A binder for this site has to solve two chemical problems at once: covering exposed, largely hydrophobic side chains on a set of beta strands, and accommodating the charged and polar groups around them. The target was a right-handed beta helix domain-containing protein from Bacillus, and the starting design was a 65-residue minibinder.

Target sequence: MAIRVVPTEFATVQAAIDAAVAGDSIQILAGTFDGFEVTKERLKIFGCGIRKTIIAGTPANISGDGVLVSANQTILQDFTVQGFDLNGNNVSSNNNVIVNVESSFNGDNGFEFFGEKNLIINCLLLLNSVQGIETTGDRNFIIKCESTQNKGEGFEIDSDCNKLIKSLAKENFADGIDIDDERSFNTIFGNTSIKNKGDGIEFDDDADFNNVIANLICNNGQSGIEIEALDDEITSRNVIDSNIIRNNGPEDDGSGILIRNFARNNSIRFNKLKDNTPFDIETQGDSADENTFDGNICENSSPPNLCT

Starting binder: MNIVDALFEFLNENEGKDVEDLKKEFVKIAKKDHPEDADELALIVDNIASDHYKITKDGKLEFID

Backbone model:
Amino acid sequence: MAIRVVPTEFATVQAAIDAAVAGDSIQILAGTFDGFEVTKERLKIFGCGIRKTIIAGTPANISGDGVLVSANQTILQDFTVQGFDLNGNNVSSNNNVIVNVESSFNGDNGFEFFGEKNLIINCLLLLNSVQGIETTGDRNFIIKCESTQNKGEGFEIDSDCNKLIKSLAKENFADGIDIDDERSFNTIFGNTSIKNKGDGIEFDDDADFNNVIANLICNNGQSGIEIEALDDEITSRNVIDSNIIRNNGPEDDGSGILIRNFARNNSIRFNKLKDNTPFDIETQGDSADENTFDGNICENSSPPNLCT
Amino acid sequence: MNIVDALFEFLNENEGKDVEDLKKEFVKIAKKDHPEDADELALIVDNIASDHYKITKDGKLEFID
């Protein structure tokens, strides 16, 4: 294992990566450096801290991604990735660890995870033109991340078996957290979703077997939580449990929890709702009879008997 | 110290031990820096142990050769 230092030993991050062997570390000093592609496994690439080591300028690939992680078991930590035409970070490989990285002002997502089993901790996703983080690979674990003022969603879960824990979605121009259509077995636990222009948390059509537990959902421009569904895209077997949902909705359409027609066999229980408009809990069509409501503490509902 | 660096340092000193016991021990160690989030930090132990080390079928931490 060797430590390769940029720019004192290698003029660029890419030159250090090209010289590295699996298990090496690359130390990036304070300053501004071009984007890079990680093509060798088990490298640790670390800077001097957010806004001290800055990755900007020439992207890793012709598409415009700032950093491209194509090798497994990469560790990225302690730097900023900003101002790229596409994603700040494109992670196409697996089992990577990303810690204390800011991704900001990028032309697409802050991070896109095409790979699986990645661990993302203490990252900041700021002012990106699409999502803060999008997962399209399965089994990714996002903890203690902040996704703020992105033009799209804070966090878009476009895959299965992911965990989003103790993270903040704030002031995003669409939803705070979105479970995309047909996505299942995701856990959304202990997060805060506030002041987003859209929903706090949205289940899209045919999202099934997802758990949304112990989240704080406040002051979103549409619903606190919305369960969307269609007659041929039933959204079912989701658990919405012990969330605190306050002062949501609507600029256009929404409630504290809004359950669309054709949402079936979902469990809405032990939530605390207050000051949502027009209702704390609203159901459409037959969904009041086709879902389970238990122990929810709220002020009003449609129909009026869903609060305890 | 970065919490991930601390976890790697801790695991590198504890080959052959039960991963569930190591999770509990690391949570106690990490409580000083992250008292409100210590239980959630235990979740990253599983990811790091499985992804950067080996876990035997009887739950012991083993280093990658």

Every structure and binding outcome here was computed, and none was measured.

In the starting model, binder helix 3 lay across target V97, L119, I121, F141 and I143, reaching target K166 at one end and Q73 and N95 at the other. Binder helix 1 met target K44, I75 and V99, and a binder loop reached target K144. Each mutant was built on, and compared with, the best design so far, called the template.

## Mutant 1: H52Q

Binder H52, in helix 3, rested against target Q73 and V97. With H52Q, the binder ended up with weaker predicted binding. No reliable pose emerged, so the glutamine's contacts could not be read. The flat imidazole may have supplied a fit that a flexible amide could not reproduce. The starting design remained the template.

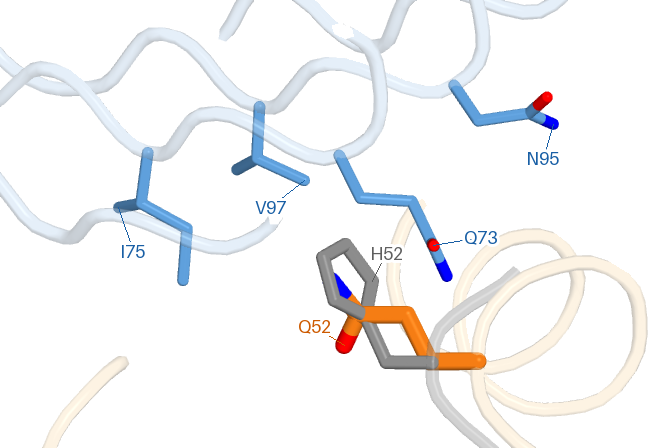
H52Q laid onto the earlier design's pose, with the old side chain gray, the new one orange, and target Q73, I75, N95 and V97 blue. Dashes in these pictures mark polar contacts in a single prediction; the text counts only contacts that most of the models share.

## Mutant 2: D51S

Binder D51, in helix 3, made a backbone hydrogen bond to target Q73 and both touched and hydrogen-bonded to target N95. D51S was predicted to be a far better binder.

Serine kept the backbone bond and still touched N95, though without the hydrogen bond to it, and binder I44 lost contact with target I121. The contacts alone did not explain so large a gain. One possibility was that partly burying a carboxylate had been costly, and a small neutral side chain removed that cost. D51S was carried forward.

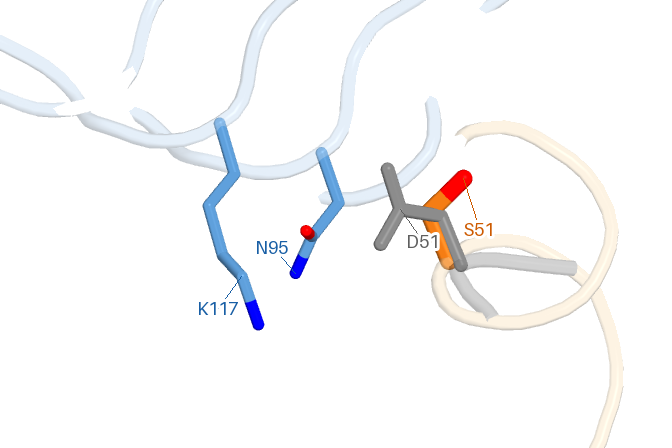
D51S beside target N95 and K117.

## Mutant 3: L43A

Binder L43, in helix 3, leaned on target F141. Versus the template, the L43A mutant was modelled as about an equally good binder. Alanine still reached F141, suggesting that the outer part of the leucine added little in this setting. The template kept leucine.

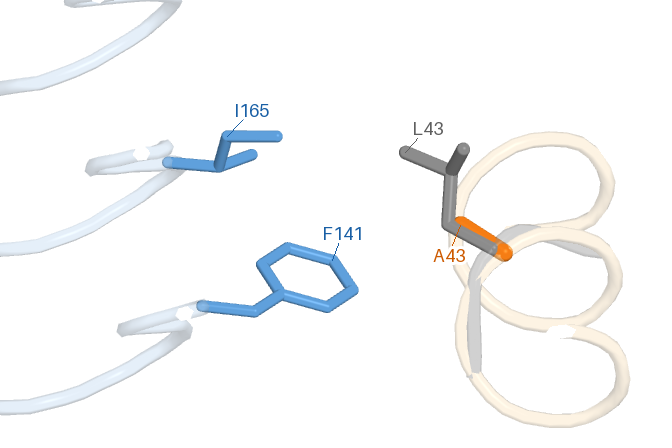
L43A with target F141 and I165.

## Mutant 4: V4I

Binder V4, in helix 1, sat against target V99. For V4I, predicted affinity was similar to the template's. Isoleucine kept V99 and also reached target I121, so there appeared to be room for another carbon but little reward for it. The edit was not kept.

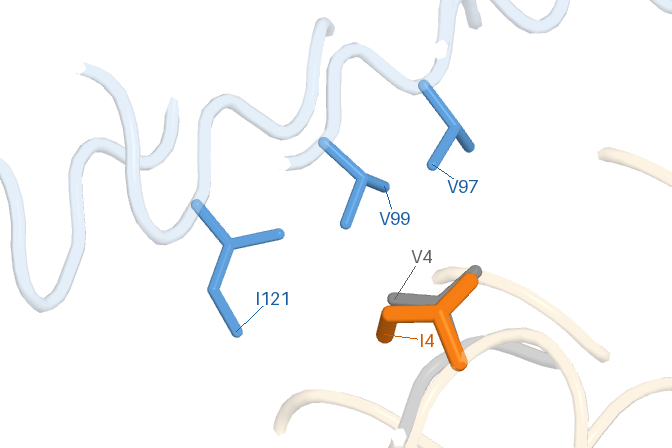
V4I near target V97, V99 and I121.

## Mutant 5: E40D

In this template, binder E40 of helix 3 touched target I143. By comparison, the binder carrying E40D showed essentially no change in computed affinity. Aspartate held I143 and lay against target K166 in a salt bridge, while binder I44 regained target I121. These additions brought no clear benefit, perhaps in part because exposed ion pairs compete with water. Glutamate stayed.

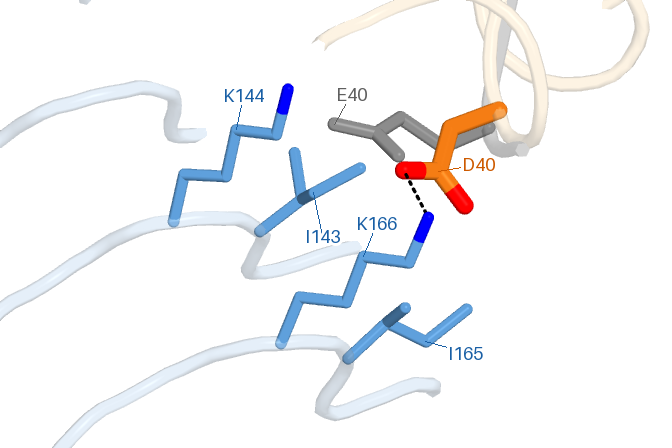
E40D among target I143, K144, I165 and K166.

## Mutant 6: N47I

Binder N47, midway along helix 3, lay against target L119 in the template. With N47I in place, binding was expected to increase.

Isoleucine contacted both L119 and F141 of the target. Elsewhere, binder E40 gained a salt bridge to target K144, and binder I64 settled against target R42. The likely reason for the gain was that an aliphatic side chain suited this hydrophobic patch better than an amide needing hydrogen-bond partners. The template became N47I/D51S.

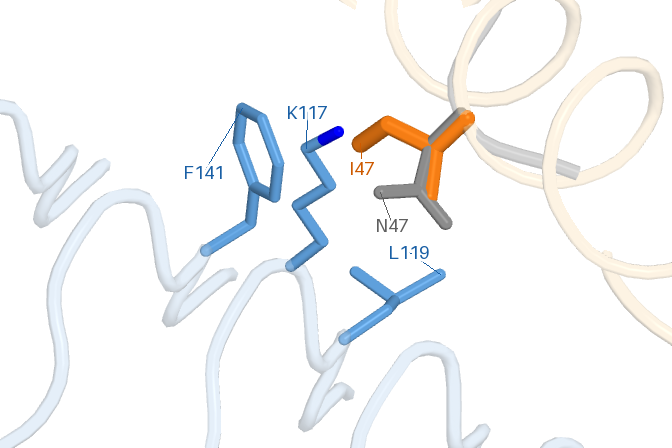
N47I with target K117, L119 and F141.

## Mutant 7: I48F

Binder I48, the next residue in helix 3, also contacted target L119. As for I48F, predicted binding ended up far worse. The mutant could not be placed on the target with confidence. A rigid aromatic ring was probably too bulky for the space that isoleucine filled, and the edit was dropped.

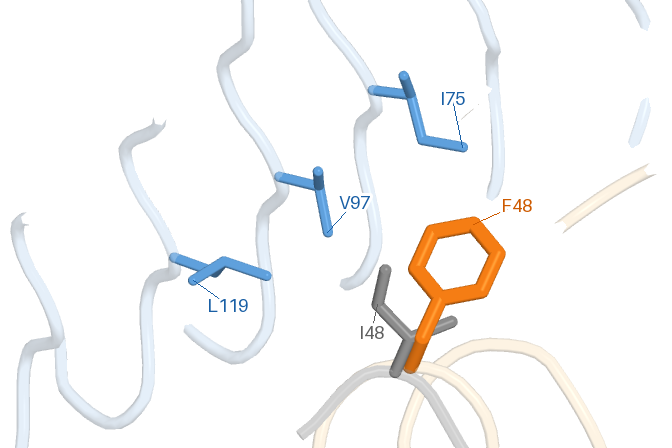
I48F near target I75, V97 and L119.

## Mutant 8: I64L

Binder I64, in the C-terminal loop, rested on target R42. I64L was computed to be a roughly neutral change. Leucine only grazed target R42 and Q73, which suggested that close packing by this part of the tail mattered little. The template was unchanged.

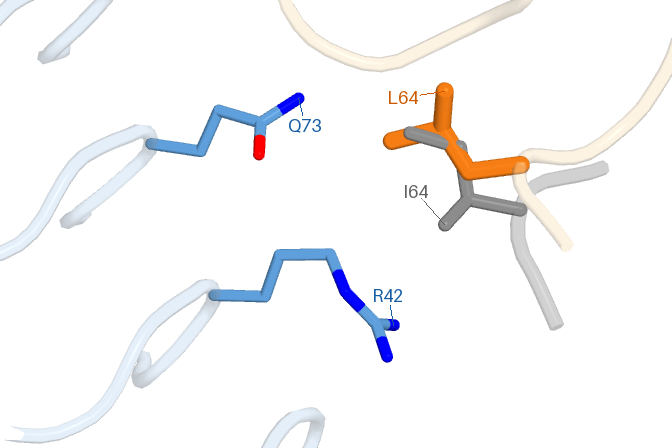
I64L beside target R42 and Q73.

## Mutant 9: V4K

Binder V4 of helix 1 now touched both V99 and I121 of the target. Against the template, V4K was predicted to be much the weaker binder. No dependable bound arrangement was found. Since isoleucine had been tolerated here, the likely trouble was a long, charged side chain pressed against a hydrophobic surface. Valine was retained.

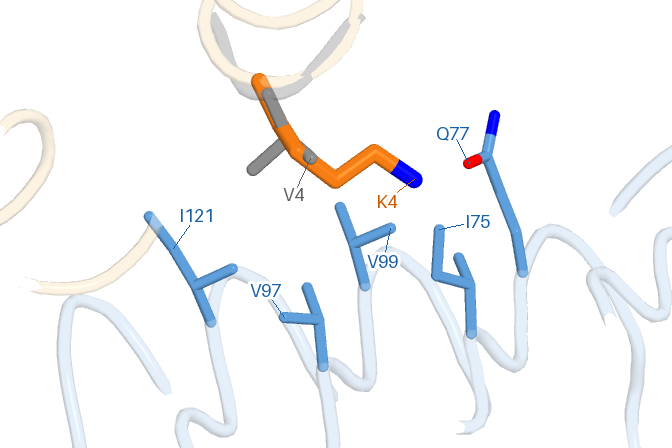
V4K laid onto the earlier design's pose, with target I75, Q77, V97, V99 and I121.

## Mutant 10: I48W

This edit put tryptophan in place of binder I48, the helix 3 partner of target L119. Modelled affinity for I48W was far lower than the template's, and its pose was too uncertain to assign contacts. Together with I48F, this pointed to a limit on size or shape at position 48, where hydrophobicity alone seemed insufficient. Isoleucine stayed.

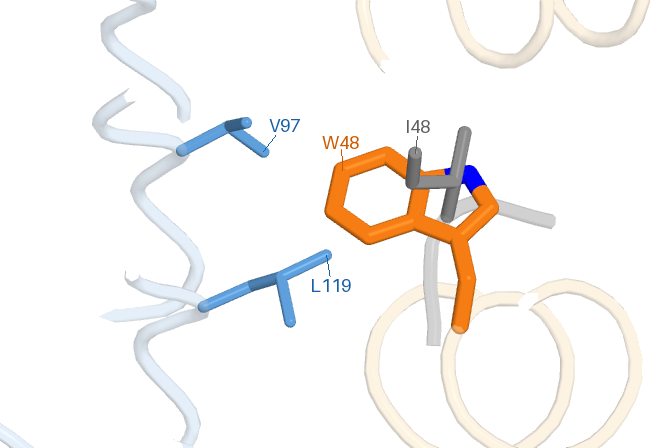
I48W with target V97 and L119.

## Mutant 11: S51L

Binder S51, in helix 3, touched target N95 and made a backbone hydrogen bond to target Q73. Compared with the template, the binder carrying S51L showed a loss of predicted affinity.

Leucine kept both interactions and reached target K117, but other contacts shifted. Binder H52 traded its hydrogen bond to the target backbone at Q73 for one at N95, binder L43 left target F141, and binder I64 left target R42. The larger side chain may have nudged the binder out of its seat. Serine, which had now ranked above both aspartate and leucine, was kept.

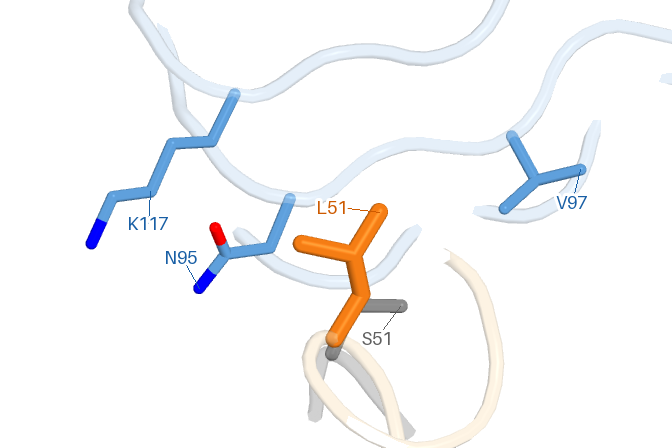
S51L near target N95, V97 and K117.

## Mutant 12: D65N

Binder D65, the last residue of the chain, made a backbone hydrogen bond to target R42. Once D65N was introduced, binding was expected to stay about level with the template. Asparagine only brushed R42, so neither that bond nor the side-chain charge seemed important at this probably mobile terminus. The edit was not carried forward.

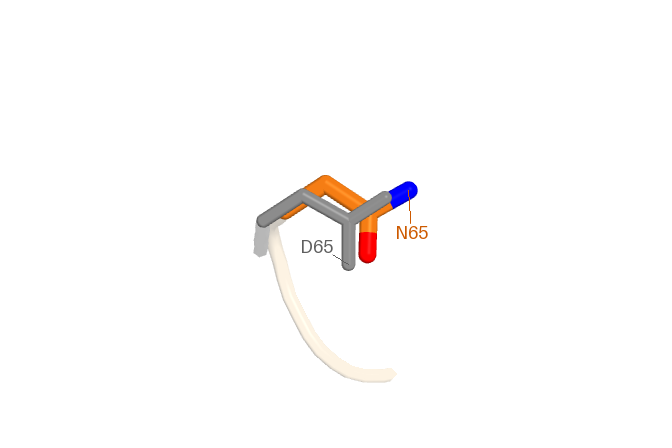
D65N, with no target residue close enough to be drawn.

## Mutant 13: N2R

Binder N2, in the N-terminal loop, made only glancing contact with target Q77 and V99. With N2R, the binder ended up binding worse in the prediction. Arginine found no lasting partner on the target, so the contacts did not explain the loss. Asparagine often caps the start of a helix, and it may have done so for helix 1. It remained in the template.

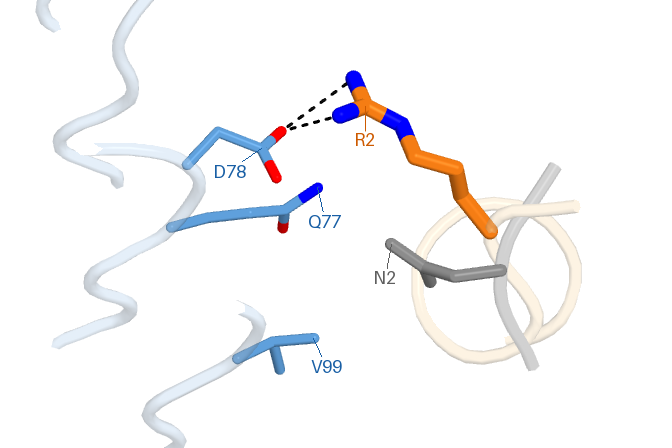
N2R near target Q77, D78 and V99.

## Mutant 14: L43V

Binder L43 of helix 3 still lay against target F141. L43V was modelled as a worse binder. Valine kept the F141 contact, but binder E40 lost its salt bridge to target K144. Because alanine had been tolerated, albeit in an earlier template, reduced size alone was an unlikely cause. Valine's branching close to the backbone may have fitted this turn of the helix poorly. Leucine stayed.

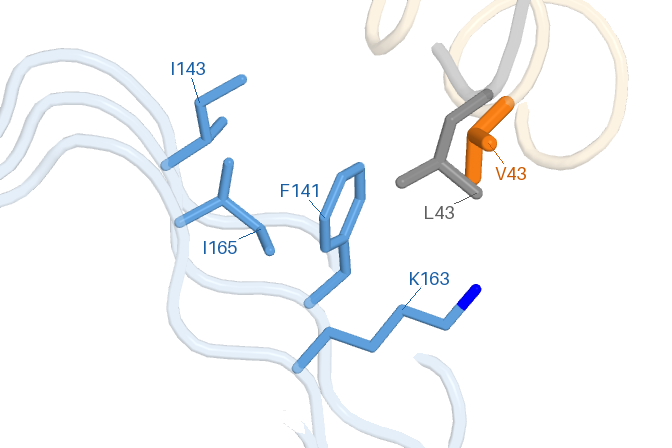
L43V among target F141, I143, K163 and I165.

## Mutant 15: L41A

Binder L41, in helix 3, had no persistent contact with the target. Versus the template, the L41A mutant was predicted to be the stronger binder.

Alanine had no such contact either, yet interactions appeared elsewhere. Binder E36 made a backbone hydrogen bond to target K144, and binder D39 and D65 formed salt bridges with target K166 and R42, respectively. The effect was presumably indirect, with a smaller side chain letting helix 3 and the preceding loop settle differently. L41A joined the template.

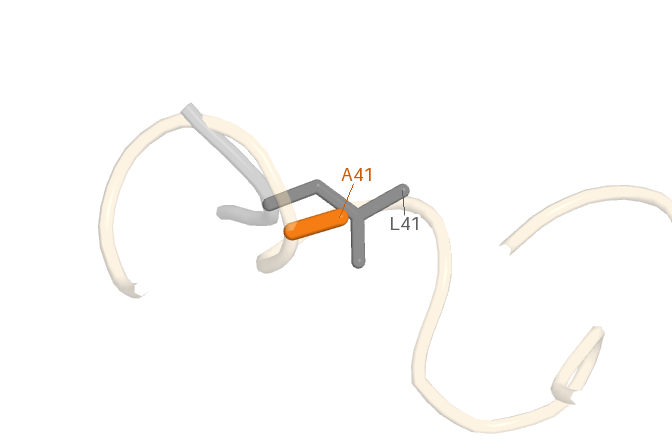
L41A, with no target residue near enough to appear.

## Mutant 16: I64L

I64L was tried on the updated template, where binder loop residue I64 still lay against target R42. Predicted affinity was similar to the template's. Leucine again merely skimmed target R42 and Q73, supporting the view that this contact was peripheral in both backgrounds. Isoleucine was retained.

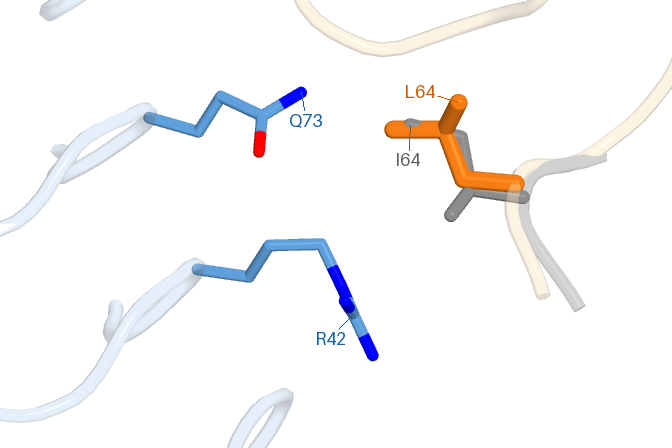
I64L with target R42 and Q73.

## Mutant 17: I47F

Binder I47, in helix 3, bridged target L119 and F141. Relative to the template, the binder carrying I47F showed a loss of computed affinity.

Phenylalanine kept both partners and spread onto target V97, K117 and N118, while binder S50 gained a hydrogen bond to target K117. However, binder I48 lost its contact with target L119. The ring probably won its wider reach at the expense of its neighbour's fit, and the edit was dropped.

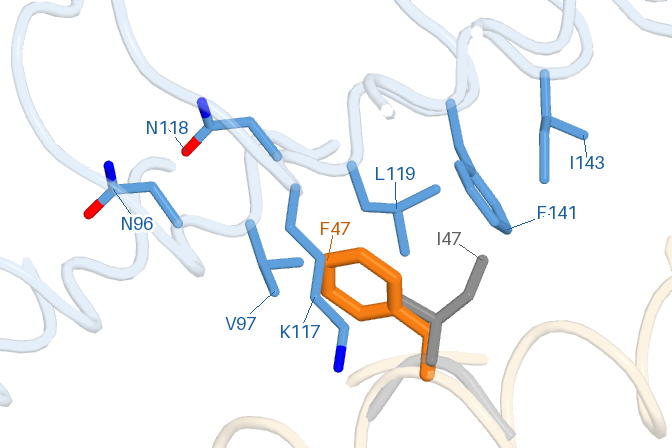
I47F with nearby target residues including V97, K117, N118, L119 and F141.

## The resulting design

The best design overall was L41A/N47I/D51S. Its predicted binding was far better than that of the start, and its interface was modelled with confidence.

Final binder: MNIVDALFEFLNENEGKDVEDLKKEFVKIAKKDHPEDADEAALIVDIIASSHYKITKDGKLEFID

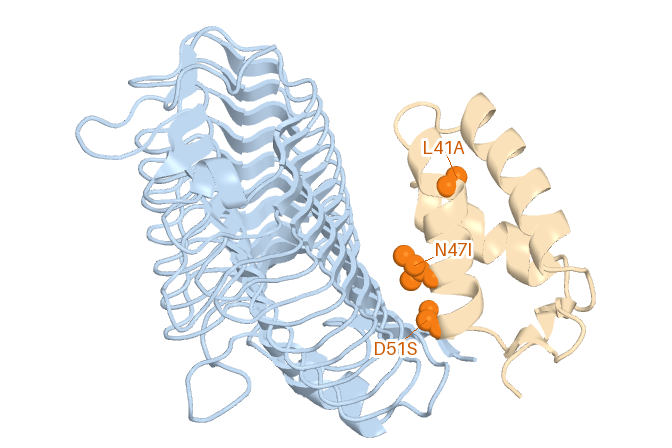
The whole final complex, with the target pale blue, the binder pale orange, and the L41A/N47I/D51S side chains as orange spheres.

## What this target wanted

The predictions favored medium-sized aliphatic side chains where binder helix 3 crossed the hydrophobic strands: I47 on target L119 and F141, and I48 on target L119. Alongside them, binder I44, which was never varied, met target I121. Binder position 43, over target F141, accepted leucine or alanine. On helix 1, valine or isoleucine suited position 4 over target V99, while the untested binder F8 covered target I75.

Toward the target's Q73 and N95 loops, the models preferred a small, neutral serine at binder position 51 and histidine at 52. Around the rim, binder D5 paired with target K44, binder D37 with target K144, binder D39 and E40 with target K166, and binder D65 with target R42, although conservative edits at binder positions 40, 64 and 65 made little difference. Away from direct contact, alanine was favored over leucine at binder position 41.

The binder edits that the predictions argued against were aromatic rings at 47 and especially 48, lysine at 4, arginine at 2, valine at 43, glutamine at 52, and aspartate or leucine at 51. Overall, they favored a snug aliphatic centre with acidic groups at the edge, and a side chain that touched more of the target did not necessarily improve the design.